The starting design was a 126-residue nanobody aimed at a putative Se/S carrier protein-like domain-containing protein from a Coriobacteriales bacterium.

Target sequence: MTNFYVLFESHTYGMALYRYCRDRNICVRISPTPRAASVCCGMSLLVSPEDIEAVRKCIEESGIAVLKVVELPQQINPKRDIYC

Starting nanobody: QVQLQESGGGLVAAGGSLRLSCAASGNVSSLFFAGWYRQAPGKERELVASISENGSTEYADSVKGRFTISRDNAKNTVYLAMASLKPEDTAVYYCAAIVYIIVDGEYVLDDDELYWGQGTQVTVSS

Predicted structure:
Amino acid sequence: MTNFYVLFESHTYGMALYRYCRDRNICVRISPTPRAASVCCGMSLLVSPEDIEAVRKCIEESGIAVLKVVELPQQINPKRDIYC
Amino acid sequence: QVQLQESGGGLVAAGGSLRLSCAASGNVSSLFFAGWYRQAPGKERELVASISENGSTEYADSVKGRFTISRDNAKNTVYLAMASLKPEDTAVYYCAAIVYIIVDGEYVLDDDELYWGQGTQVTVSS
């Protein structure tokens, strides 16, 4: 199983898209950028496969700068409460 | 529970300085992201300055060169040093943070929502 990570050049863009999606009840989670996707910013948005198309629409509608979207193997923290 | 407590707001003359503090307490291991937002009457809340866990800082264009964000990791506290204050800086300033918490001995990023402080009023008289 995989998840998607939305990557940014700056955490300001990451926070902007996070709030945009959450205001529209779209499940995005803030995540440290995985090592496999190293970029200039350590903040990314973690998106499930079922939500990625809604998030892509949010990116288009908002015009918020996104570096890229990557698909990576799921990382599960069993102590972490996933809410959405 | 995680709580954010702001302090340091007040009334200051134009050209003056203030330093805001935001202390995180409760079940907080460390700060992943911390930022200062402000909201002037009739305006939307805007991000003013932010600092990542690796120390990278970002500023709104309107405050670059005048405001400095910093953090004290040992105290889980974030500061905003504001200099050369202008009347247009008048707003309620809110601290926001994304934190790591400890669950059963493991560090977990608590990403359900940003934690917000109650806000502190900054008023710059002309």

Numbering is sequential along each chain, with no antibody scheme. Every structure and effect described here was computed, not measured.

The binder lay across the target's helical stretch from H11 to R22 and the neighbouring strands. In CDR1, F32 and F33 covered a largely nonpolar patch including target M15, I30, P32 and M43. In CDR2, S50 hydrogen-bonded to target H11, and E58 to S10 and T12. CDR3 reached target K79 and R80, with its D111 forming salt bridges to R29 and R80. Framework L47 and W116 rested on target T12 and R19. Each mutant was built on and compared with the best design so far, called the reference.

## Mutant 1

The swap was L to Y at position 109 in CDR3. The leucine had packed on target P32, with its backbone hydrogen-bonded to R80. The change was predicted to be harmful. No reliable binding arrangement emerged, so the new contacts were unknown; a long, rigid phenol may have fitted poorly beside the proline.

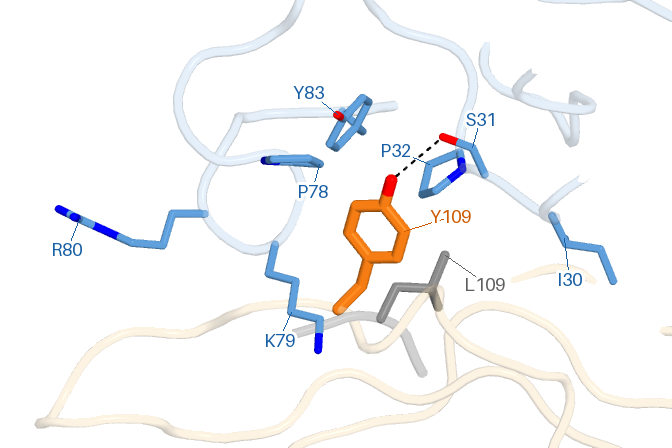
L to Y at position 109 near target P32 and R80, with the old side chain gray, the new one orange and target residues blue. Dashes in these pictures mark polar contacts in a single prediction; the text goes by what most predictions agree on, which may be fewer bonds.

## Mutant 2

Three swaps came together: I to T at position 51, E to Q at 58 and D to W at 112. I51 had grazed target H11, E58 had hydrogen-bonded to S10, H11 and T12, and D112's backbone had bonded to R22. The set was predicted to be harmful, and the complex became uncertain. Removing E58's charge may have weakened its bonds, but no swap was isolated.

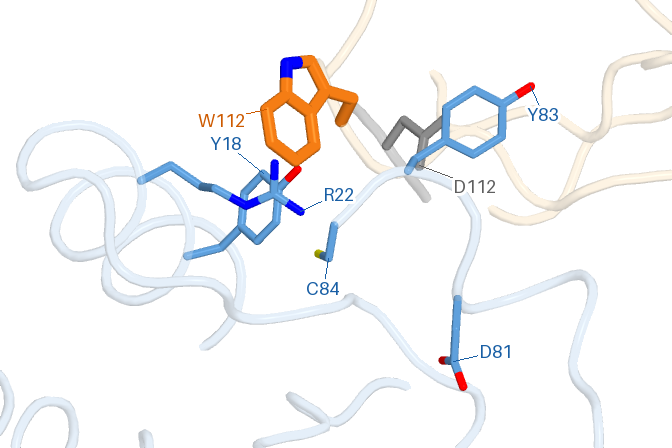
D to W at position 112, with target Y18, R22 and Y83.

## Mutant 3

F became V at position 33, where the ring had lain against target H11, M15 and M43. The prediction was that this was harmful. The binder could not be placed with confidence. Valine was probably too short to span those residues.

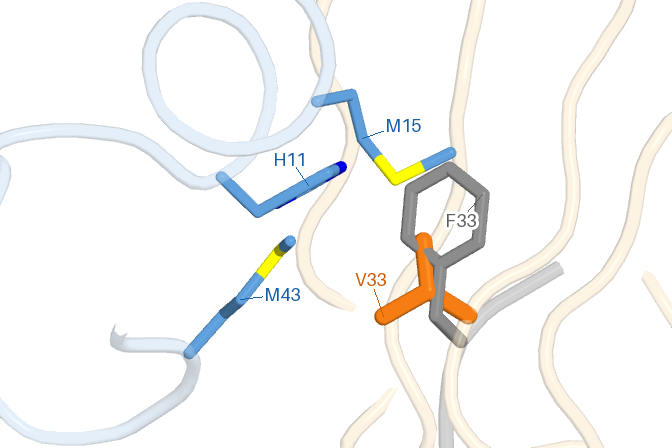
F to V at position 33, with target H11, M15 and M43.

## Mutant 4

V went to E at position 108, a CDR3 residue that had leaned on target K79 and R80. The swap was predicted to be harmless, with no gain. Despite the positive charges nearby, the glutamate kept no stable target contact, suggesting that the valine's packing had contributed little.

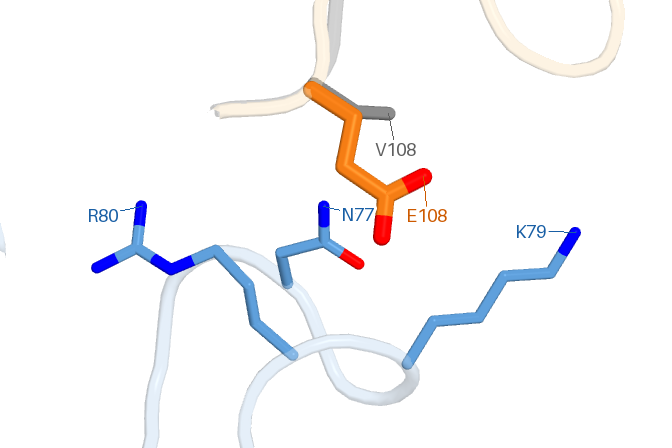
V to E at position 108, with target K79 and R80.

## Mutant 5

This mutant combined F to Y at position 33, V to A at 103 and E to V at 113. F33 had covered target H11, M15 and M43, V103 had touched K79, and E113 had brushed Y18. Together they came out as harmless in the prediction. Y33 kept the same partners, A103 let go of K79, and V113 stayed marginal. Binder S52 gained packing on target H11, and D112 a salt bridge to R29. Keeping a ring at 33 probably preserved the central fit.

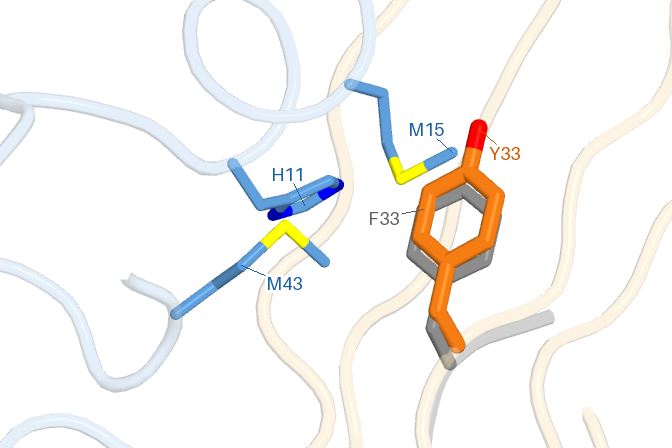
F to Y at position 33, with target H11, M15 and M43.

## Mutant 6

The swaps were S to K at position 52, V to A at 103 and L to E at 109. The old residues had respectively skimmed target H11, touched K79, and contacted P32 and R80. The predicted effect was very harmful, leaving no dependable pose. Since A103 had been tolerated in mutant 5, the new charges near H11 and nonpolar P32 were the likelier causes.

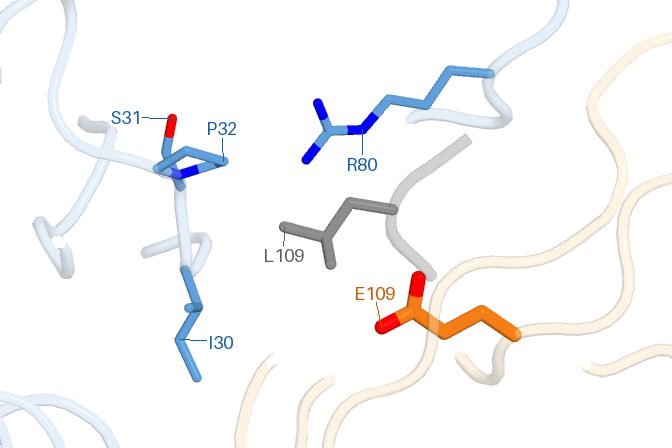
L to E at position 109, laid onto the reference pose, with target I30, P32 and R80.

## Mutant 7

I became V at position 98, early in CDR3, where the isoleucine had packed on target M15 and I30. This was predicted to be helpful, and the mutant became the reference. Valine kept I30 but lost M15. The contacts alone did not explain the gain, though dropping one carbon may have eased crowding.

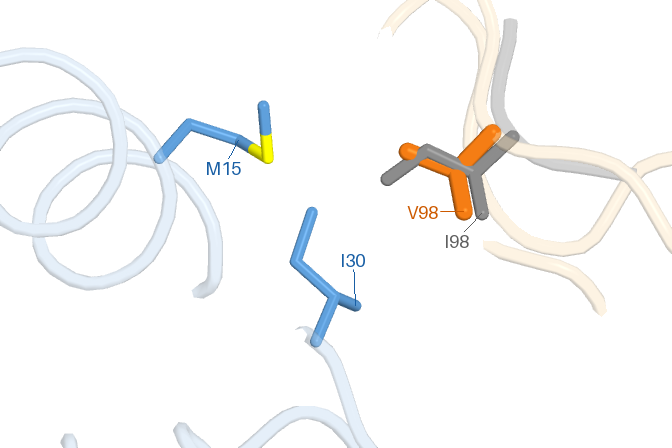
I to V at position 98, with target M15 and I30.

## Mutant 8

Here I went to V at position 51, D to N at 111 and L to V at 114. I51 had grazed target H11 and L114 had rested on M15. D111 had contacted R22, R29 and I30 and formed a salt bridge with R80. The combination was predicted to be harmless and was not kept. N111 retained only packing on R29, while V114 touched M15 and Y18. Binder V108 gained R80 and W116 lost R19. Either the salt bridge was dispensable or the new packing offset its loss.

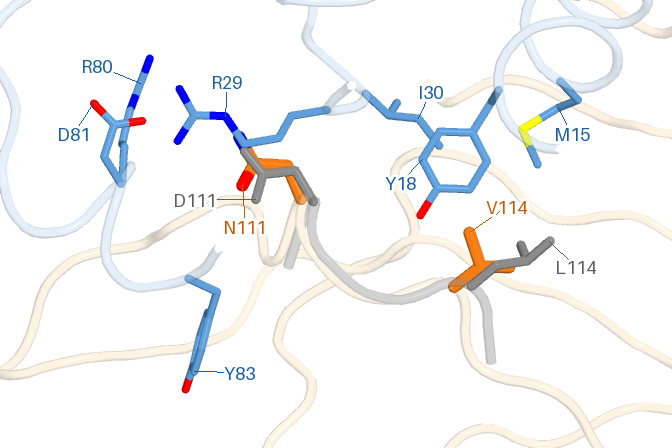
D to N at position 111 and L to V at 114, with target M15, Y18, R29 and R80.

## Mutant 9

F was swapped for W at position 33, against target H11, M15 and M43. The prediction marked this as helpful, and W33 joined V98 in the reference. Tryptophan kept that packing and added a hydrogen bond to H11. Binder Y37 also reached target R19, S56's backbone bonded to H11, and V108 packed on R80. The indole probably suited this mixed patch by offering a broad face to the methionines and an NH to the histidine.

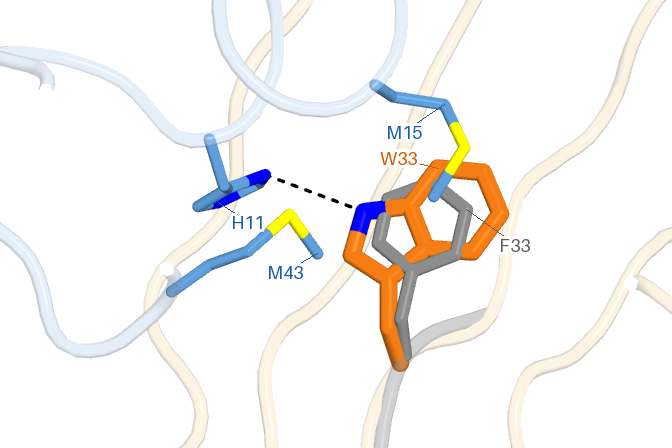
F to W at position 33, with target H11, M15 and M43.

## Mutant 10

F became V at position 32, whose ring had sat on target I30, P32 and M43. This swap was predicted to be very harmful. Valine reached only P32, and the binder shifted. Binder Y100 and Y107 met target K79 and S50 packed on H11, but the Y37–R19 contact and the S56–H11 and E58–S10 bonds disappeared. The ring had apparently anchored the pose.

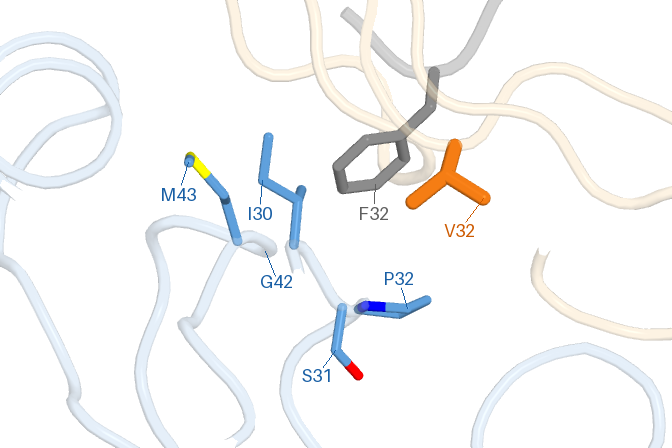
F to V at position 32, with target I30, P32 and M43.

## Mutant 11

The swaps were W to L at position 33, S to F at 50 and D to W at 112. W33 had covered target H11, M15 and M43, both it and S50 had hydrogen-bonded to H11, and D112 had packed on Y83. Jointly they were predicted to be very harmful. L33 and F50 packed on H11 and M15 without those bonds, and L33 missed M43. W112 kept Y83 and added a backbone bond to R22, while binder S56, V108 and L109 lost contacts. Stripping H11 of polar partners was a plausible cause.

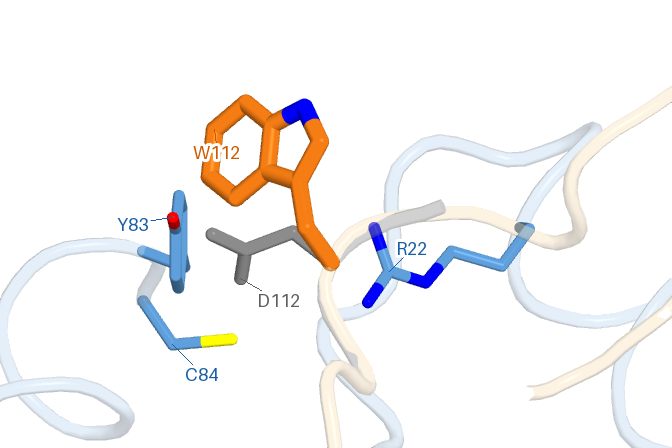
D to W at position 112, with target R22, Y83 and C84.

## Mutant 12

F went to Y at position 32, D to E at 112 and L to T at 114. F32 had packed on target I30, P32 and M43, D112 on Y83, and L114 on M15, Y18 and R19. The trio came out as very harmful in the prediction. Y32 kept its packing and bonded to G42's backbone, and E112 stayed on Y83. T114 made only glancing contacts, and binder L109 lost I30. Thinner nonpolar cover on the helix may have been responsible, though the swaps were not separated.

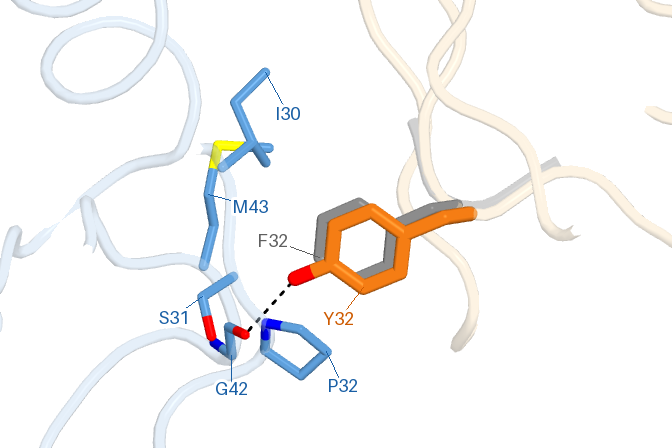
F to Y at position 32, with target I30, P32, G42 and M43.

## Mutant 13

CDR3 took three swaps: I to L at position 101, D to V at 112 and E to H at 113. I101 had made no lasting target contact, D112 had packed on Y83, and E113 had brushed Y18. The set was predicted to be helpful, and all three entered the reference. L101 and H113 remained peripheral, while V112 kept Y83 and bonded to Y18 through its backbone. Binder D111 gained packing and a backbone-to-backbone bond with target I30, and V98 touched M15. V108 lost R80, and L109 lost I30 and S31. The loop may have settled better against the strand, but no single swap could be credited.

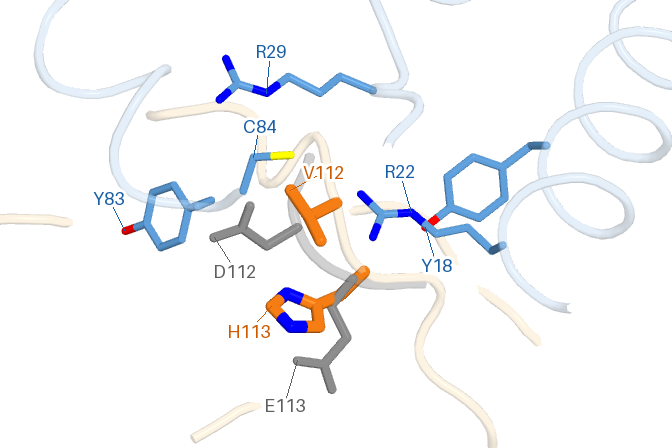
D to V at position 112 and E to H at 113, with target Y18, R22 and Y83.

## Mutant 14

S became F at position 50, where the serine had hydrogen-bonded to target H11. On its own, this was predicted to be very harmful. F50 merely packed on H11, binder W33 lost its H11 bond and M43 contact, and L47 left T12. The bulky ring probably displaced its neighbours, which could also help explain mutant 11.

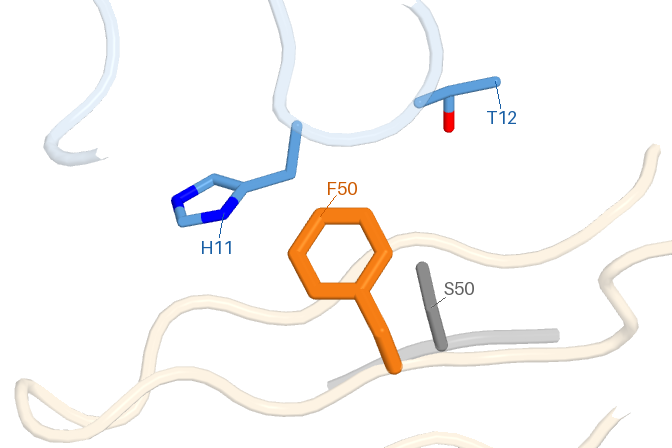
S to F at position 50, with target H11 and T12.

## Mutant 15

V went to M at position 98, against target M15 and I30. The prediction was a very harmful change, with no trustworthy placement of the binder. Since valine had also outperformed isoleucine, the space probably favored a short side chain.

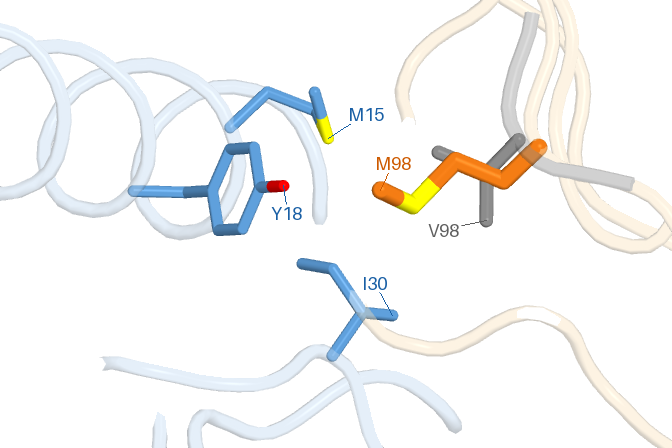
V to M at position 98, with target M15, Y18 and I30.

## Mutant 16

This mutant carried F to I at position 32, V to M at 98 and H to Q at 113. F32 had covered target I30, P32 and M43, V98 had touched M15 and I30, and H113 had skimmed Y18. Together they were predicted to be very harmful, and the pose was unresolved. M98 alone had done similar damage, so the other swaps could not be judged.

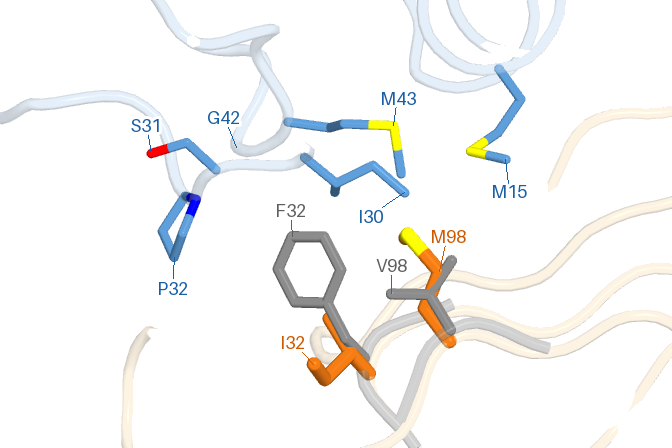
F to I at position 32 and V to M at 98, laid onto the reference pose, with target M15, I30, P32 and M43.

## The final design and the target's preferences

The best design was mutant 13, carrying W33, V98, L101, V112 and H113. It was predicted to be far better than the start, with a confidently modelled interface.

Final nanobody: QVQLQESGGGLVAAGGSLRLSCAASGNVSSLFWAGWYRQAPGKERELVASISENGSTEYADSVKGRFTISRDNAKNTVYLAMASLKPEDTAVYYCAAVVYLIVDGEYVLDDVHLYWGQGTQVTVSS

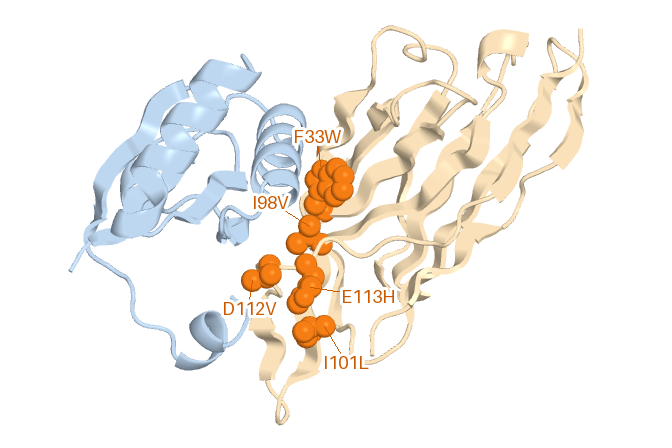
The final complex, with the target pale blue, the binder pale orange and side chains that differ from the start as orange spheres.

The predictions favored two aromatic anchors: phenylalanine at binder position 32 over target I30, P32 and M43, and tryptophan at 33 over H11, M15 and M43. They favored a compact valine at 98 against M15 and I30, and a small hydrogen-bonding serine at 50 beside H11. Leucine at 109 was preferred to tyrosine against P32. E58's bonds around target S10 to T12 and nonpolar cover from position 114 on M15 also seemed worth keeping, though these were tested only in combinations. Positions 103, 108 and 113 appeared permissive, and no need for the D111 salt bridge was shown. The predictions argued against shrinking either aromatic anchor, lengthening position 98 or crowding target H11 from position 50.